Mutating a nanobody against a Klebsiella pneumoniae GGDEF domain-containing protein

The target was a GGDEF domain-containing protein from Klebsiella pneumoniae.

Target sequence: LMTDESLRKAKKKKNTFCVLIIDLDNFKPINDNFGHSEGNEVLCNFADMLEDLSSSKSVVARLGGDEFGVLLPESTYKEAEEFLHKLRAGITSYNLNSQKKYNIDFSAGIIEYDEKIHTECSAIMQDADERMYEIKKGKR

Starting nanobody, numbered sequentially: QVQLVESGGGLVQPGRSLRLSCAASGYNFSYLTMAWYRQAPGKQRELVASILAPSYIDYADSVKGRFTISRDNGKNTVYLQMNSLKPEDTAVYYCNVGKNRYWGQGTQVTVSS

Modelled complex:
Amino acid sequence: LMTDESLRKAKKKKNTFCVLIIDLDNFKPINDNFGHSEGNEVLCNFADMLEDLSSSKSVVARLGGDEFGVLLPESTYKEAEEFLHKLRAGITSYNLNSQKKYNIDFSAGIIEYDEKIHTECSAIMQDADERMYEIKKGKR
Amino acid sequence: QVQLVESGGGLVQPGRSLRLSCAASGYNFSYLTMAWYRQAPGKQRELVASILAPSYIDYADSVKGRFTISRDNGKNTVYLQMNSLKPEDTAVYYCNVGKNRYWGQGTQVTVSS
Repeated sequence: LMTDESLRKAKKKKNTFCVLIIDLDNFKPINDNFGHSEGNEVLCNFADMLEDLSSSKSVVARLGGDEFGVLLPESTYKEAEEFLHKLRAGITSYNLNSQKKYNIDFSAGIIEYDEKIHTECSAIMQDADERMYEIKKGKR
Repeated sequence: QVQLVESGGGLVQPGRSLRLSCAASGYNFSYLTMAWYRQAPGKQRELVASILAPSYIDYADSVKGRFTISRDNGKNTVYLQMNSLKPEDTAVYYCNVGKNRYWGQGTQVTVSS
């Protein structure tokens, strides 16, 4: 669970870390066109992919219907970008090999911890959400 | 139900080659990292090679240049081509999918004169 406690542990170590907020693009149409069971399969597969890419020190959490969070302790912004590049590679492989009538994509925001700005857990999460919103808006 | 079945192990002389295969069933694993691990008697299990995609392949230093990992997502299968085998490559080789989630039963590779 990505909670205040997880974030406090990362902050206490005085290490940089990153938080990723990740949202599946166009997830509602998958449920609408192919059913709730298909949508759940997509969510489980995506969670498996996030966990596959994560270290034992990382925290992967489902934040809502089609939103996920990843805490990458002891990570730089560049390392968070590499995580997203790998996630993109996995999604590309999934889409090429799934034989489904839909493709999966995601939008993500990256926040590198800055103690001068992120005085509380909520500030980190809000910053990540805002960046994700701008990326997703740009894809329209 | 997920099953991983390794094959291709055996006894070979140093300098020879073997090709390991691991067929996965139960789910399509094309979006997850597939890997080979090995465990020699009395040793910890260690990563040999992993592949997420052609641009995301890792090898243990001890096998770089000799071993090649590949995958065929259409067959849900991962391969390990092992060339120039050495006695220190002797181990049980395990197929792995999703990092620590799914493991095969292992196949023995023995390299000796």

All structures and binding effects here were computed rather than measured, so experiments might show something different.

Round 1 made Y56K in the binder's CDR2, where the tyrosine lay against target H85, K86 and A89. Versus the parent (the best design so far, here the starting one), the variant was predicted to be a much weaker binder. It could not be placed reliably on the target. A flexible lysine was probably a poor substitute for a flat ring, especially beside the target's positive K86.

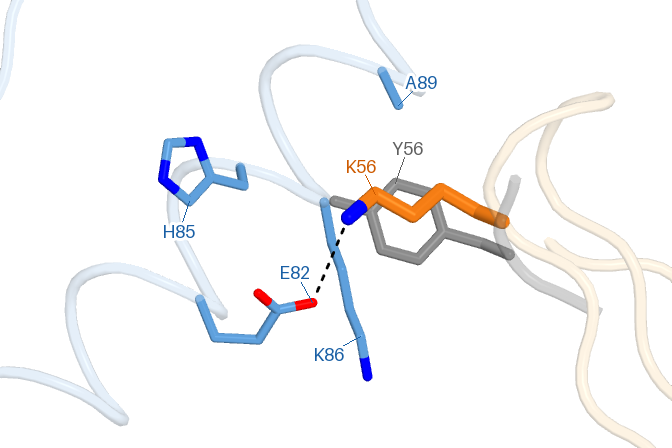
Y56K near target E82, H85, K86 and A89, with the old side chain gray, the new one orange and target residues blue. These views use one predicted model apiece and draw its polar contacts as dashes; the text follows the consensus of the predictions, so the two can differ.

Round 2 combined P54L and S55G in CDR2, where neither residue had a steady target contact. Once they were made, the modelled interaction was undermined, and the binding position became uncertain. Lost contacts could not explain this, though removing a proline and adding a glycine may have loosened the loop.

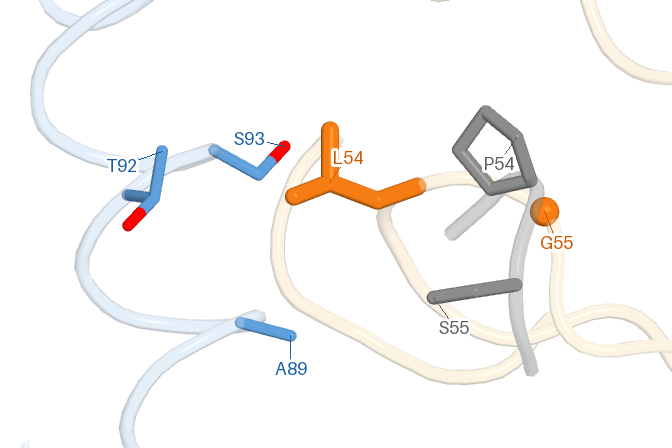
P54L and S55G with target A89, T92 and S93.

Round 3 tried G98E and K99H in CDR3. G98 grazed target D52, while K99 hydrogen-bonded to target D52 and the S54 backbone. Incorporating both was predicted to reduce affinity sharply. No dependable complex emerged. Repulsion between the glutamate and D52 was plausible, but the histidine could also have contributed.

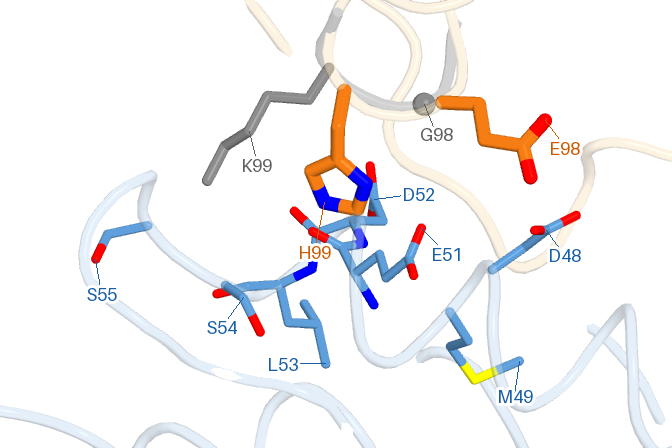
G98E and K99H overlaid on the parent's pose, near target D48, E51, D52 and S54.

Round 4 changed the non-contacting CDR2 proline alone, with P54E. In the model, this made the binder stickier toward the target, and the variant became the parent. The glutamate found no steady partner either, but binder A53 now rested on target A89, so the benefit may have come from a small adjustment of the loop.

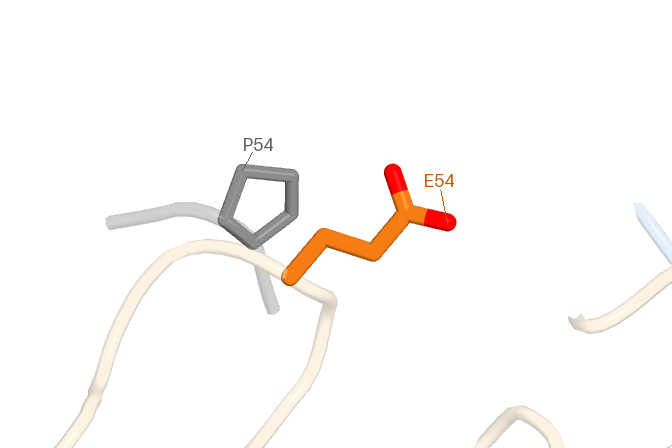
P54E, with no target residue close enough to draw.

Round 5 paired Y31Q in CDR1 with L52H in CDR2. Y31 hydrogen-bonded to target N45 and sat against M49 and Y94, while L52 leaned on target K86. With the parent as the baseline, the pair greatly lowered predicted affinity. The variant had no well-defined placement. Both mutations traded hydrophobic surface for polar groups, a likely cost that could not be divided between them.

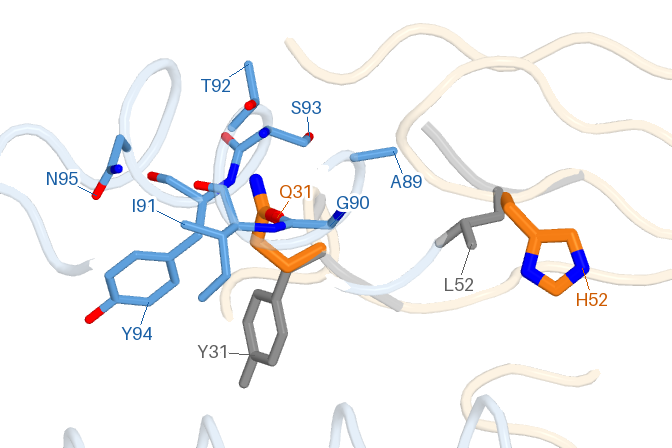
Y31Q and L52H overlaid on the parent's pose, near target A89, G90, S93 and Y94.

Round 6 tested S30T in CDR1 with G98N. S30 made a backbone hydrogen bond to target S93 and touched N97, and G98 only brushed target D52. Computed binding came out about equal to that of the parent, which was retained. T30 kept serine's contacts, as might be expected for a bond made by the backbone, and N98 met D52 more fully without an evident net gain.

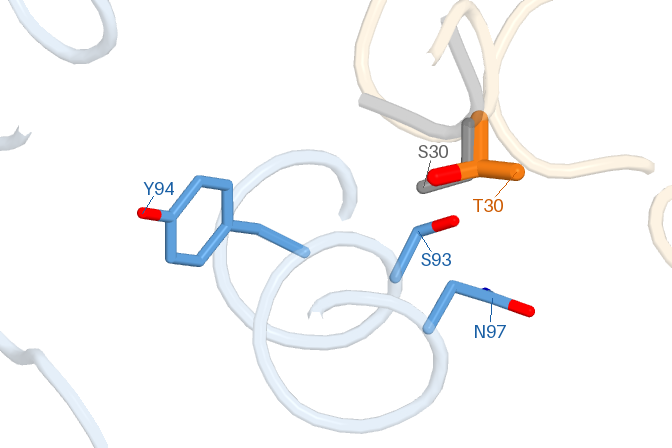
S30T with target S93, Y94 and N97.

Round 7 brought in L32F and G98R. L32 in CDR1 lay on target D48 and D52, and G98 skimmed the latter. The variant was predicted to be a weaker binder than the parent. F32 additionally reached target M49, and R98 formed a salt bridge with target D48, but binder R101 lost its own bridge to that aspartate. The arginine may merely have displaced an existing partner, and added contacts did not guarantee a better fit.

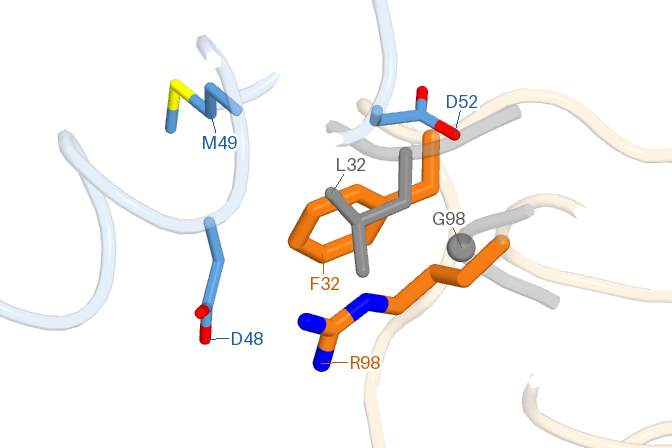
L32F and G98R with target D48, M49 and D52.

Round 8 made Y31V and K99G, replacing the ring that met target N45, M49 and Y94 and the lysine that bonded to the target's S54 backbone. With these in place, the modelled interaction was severely undermined. No trustworthy arrangement was found, and the shortened residues probably could not reach the old partners.

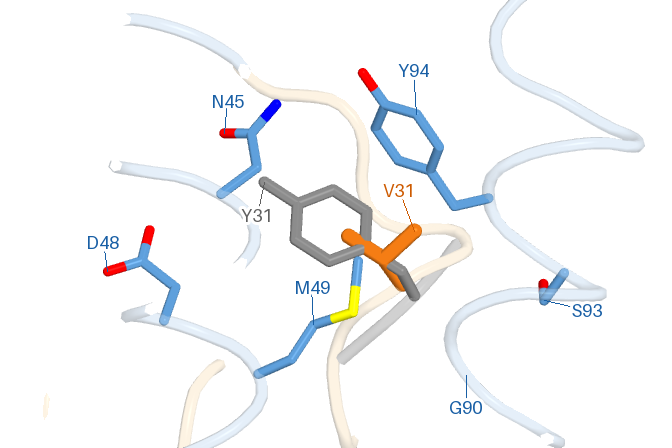
Y31V overlaid on the parent's pose, near target N45, M49, G90 and Y94.

Round 9 tried S30D at the serine contacting target S93 and N97. Incorporating it reduced the expected affinity. Both contacts survived, and neighboring binder residues even gained some, so the contacts did not explain the result. One possibility was the cost of partly burying an unpaired charge.

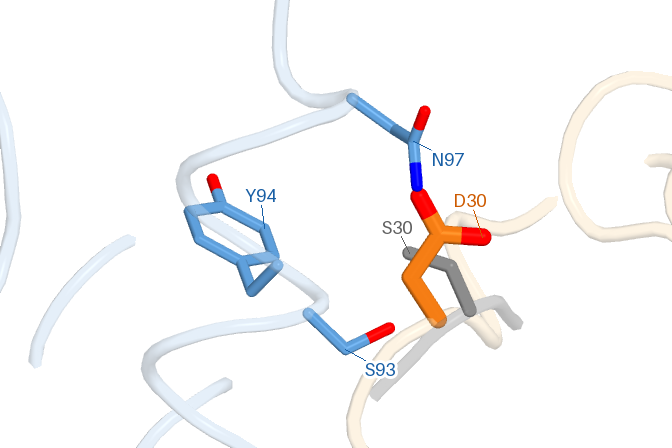
S30D with target S93, Y94 and N97.

Round 10 combined S55E, at a CDR2 position without a steady partner, and K99N, at the lysine bonded to the target's S54 backbone. The pair rendered the binder stickier in the prediction, and both were carried forward. E55 only grazed target A89. N99 nestled against target D52 and hydrogen-bonded with the backbones of D52 and S54. A short amide plausibly suited this exposed main chain, although E55 may also have helped.

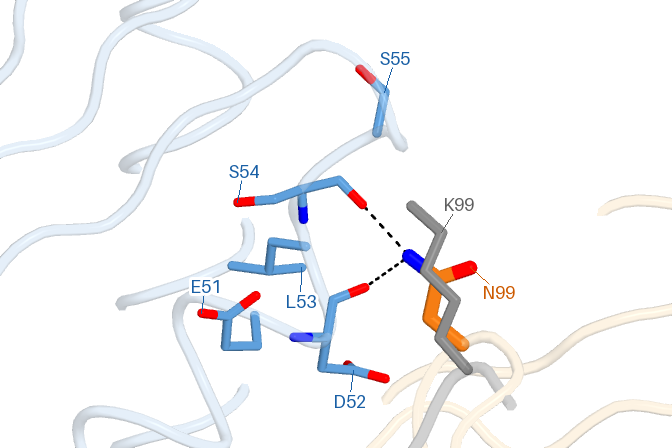
K99N with target E51, D52, L53 and S54.

Round 11 made N99K and N100R in CDR3. N99 held target D52 and S54, whereas N100 had no regular contact. Relative to the parent, the pair lowered predicted affinity. K99 still bonded to the target backbone, but its own backbone bond to D52 was gone, and R100 merely brushed target S54, S55 and S56. This fitted a preference for asparagine at 99 without isolating it.

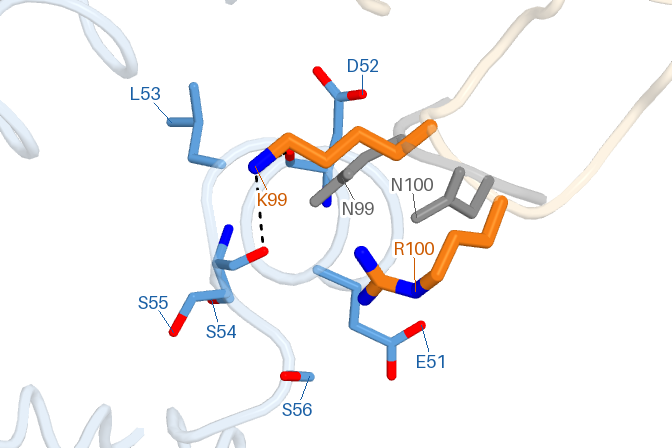
N99K and N100R with target residues E51 through S56.

Round 12 tested G98D alone, at the glycine lightly touching target D52. Computed binding came out far weaker than the parent's. The variant had no reliable docked position, most likely because it put a carboxylate near the target's acidic D48 and D52.

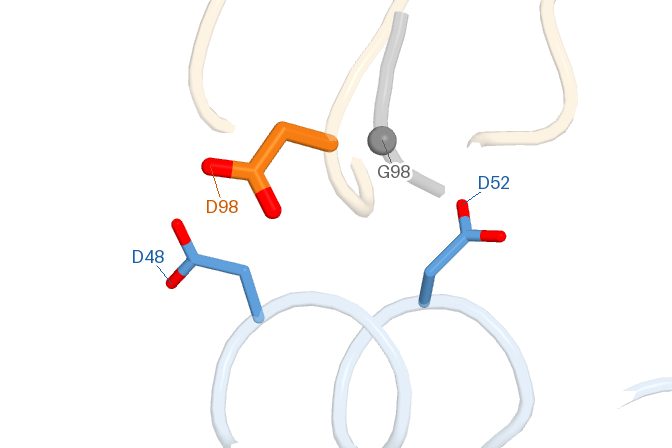
G98D overlaid on the parent's pose, near target D48 and D52.

Round 13 paired S30P with R101K in CDR3. S30 contacted target S93 and N97, and R101 formed the salt bridge to target D48. Versus the parent, this variant was predicted to be the stronger binder, and it took over as parent. P30 kept serine's contacts, while K101 kept the bridge and also lay against D48. Binder Y27 gained a hydrogen bond to target E41, and binder N99 gained one to the target's E51 backbone. Proline may have stiffened CDR1 and lysine may have fitted more snugly, but their shares were unknown.

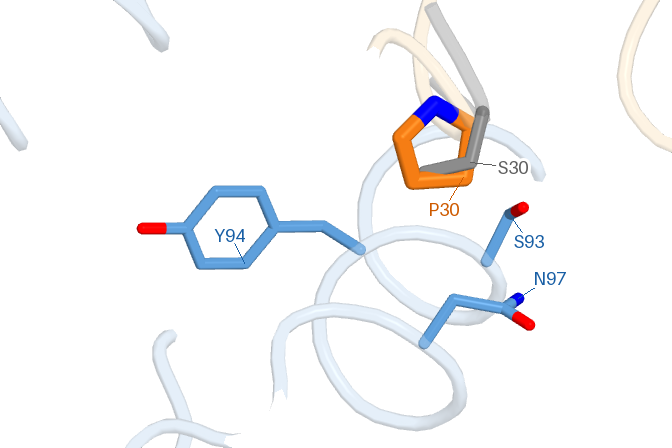
S30P with target S93, Y94 and N97.

Round 14 put G98D into this new parent, again beside target D52. Once it was made, the modelled interaction was badly undermined. As before, the placement was uncertain, consistent with the same charge repulsion.

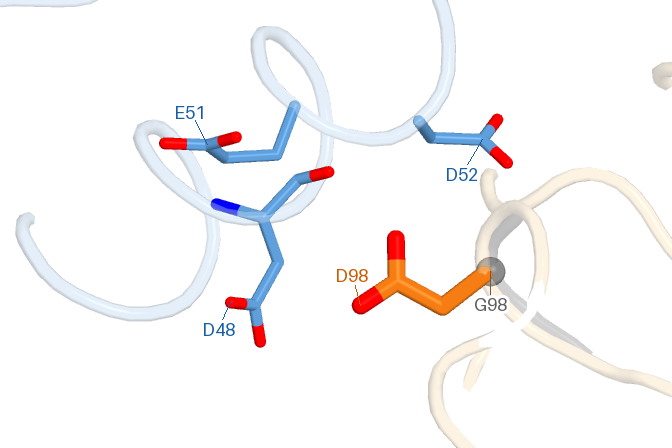
G98D overlaid on the parent's pose, near target D48, E51 and D52.

Round 15 made Y31W and L32A. Y31 contacted target N45, M49, G90 and Y94, and L32 covered target D48, M49 and D52. Incorporating the pair was predicted to reduce affinity. W31 retained broad contact but lost the hydrogen bond to N45, A32 scarcely reached D52, and binder Y27 lost its bond to target E41. The larger ring apparently could not make up for the missing hydroxyl and leucine surface.

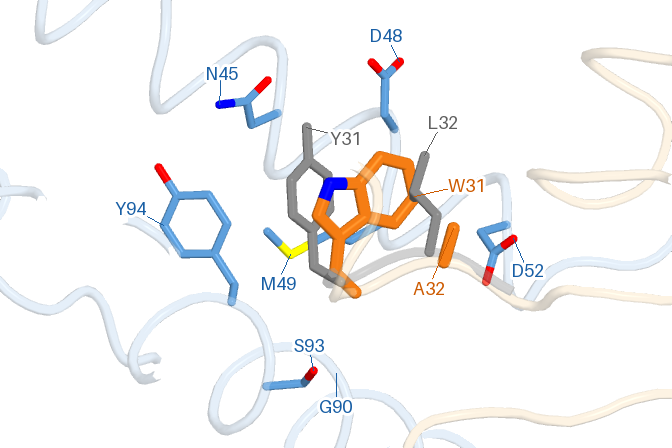
Y31W and L32A with target N45, D48, M49, D52 and Y94.

Round 16 tried P30G at the proline contacting target S93 and N97. In the model, it left the binder less sticky. The backbone bond to S93 remained, but the N97 contact vanished, as did those from binder Y27, Y31 and N99 to target E41, G90 and E51, respectively. Such scattered losses suggested that a more flexible CDR1 seated the whole binder less well.

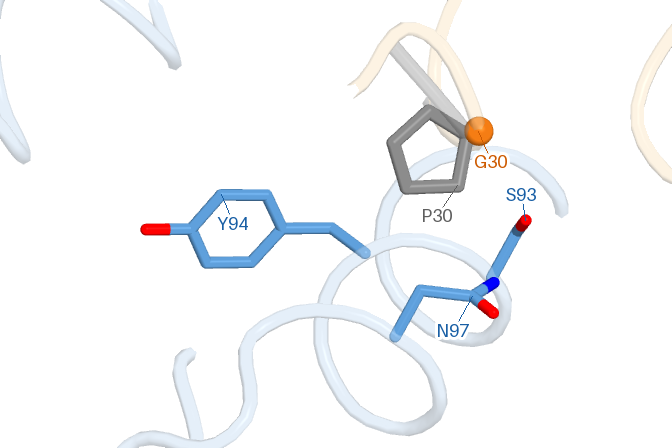
P30G with target S93, Y94 and N97.

Round 17 combined Y27N in CDR1 with Y56K. Y27 hydrogen-bonded to target E41 and N45, and Y56 rested on target K86 and A89. Against the parent, the pair lowered predicted affinity by a wide margin. N27 had no steady contact, and binder Y31 and A53 came away from target G90 and A89. K56 formed a salt bridge with target E82 and touched H85 and K86, which seemingly could not repay the loss of both rings.

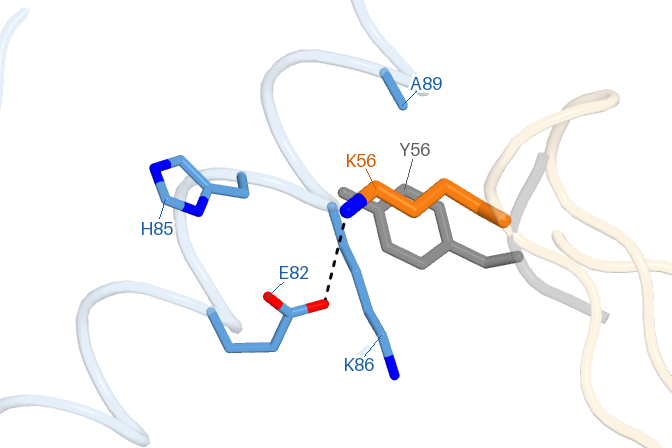
Y56K with target E82, H85, K86 and A89.

The best design overall came from round 13. It carried S30P, P54E, S55E, K99N and R101K, and was predicted to bind far better than the starting nanobody, with a confidently modelled interface.

Final sequence: QVQLVESGGGLVQPGRSLRLSCAASGYNFPYLTMAWYRQAPGKQRELVASILAEEYIDYADSVKGRFTISRDNGKNTVYLQMNSLKPEDTAVYYCNVGNNKYWGQGTQVTVSS

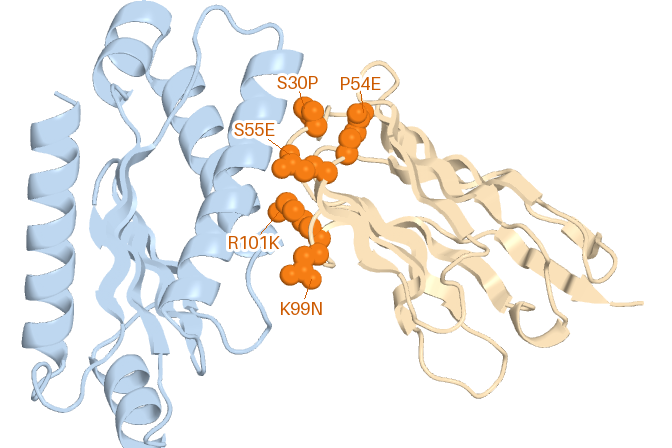
The final complex, with the target pale blue, the binder pale orange and side chains that differ from the start as orange spheres.

Taken together, the predictions favored tyrosines spread across the target's helices: binder Y27 for target E41 and N45, Y31 for N45 and the M49, G90 and Y94 patch, and Y56 for K86 and A89. Around the target's acidic D48 and D52, they favored a binder with leucine at 32, a short backbone-binding amide at 99 and a positive side chain at 101, alongside the hydrogen bonds of T33, which was never varied. The best design also had proline at 30, against target S93 and N97, and glutamates at the peripheral positions 54 and 55. Many of these preferences rested on paired mutations. The clearest things to avoid, each predicted to weaken binding on its own, were aspartate at 98, lysine at 56, and glycine or aspartate at 30.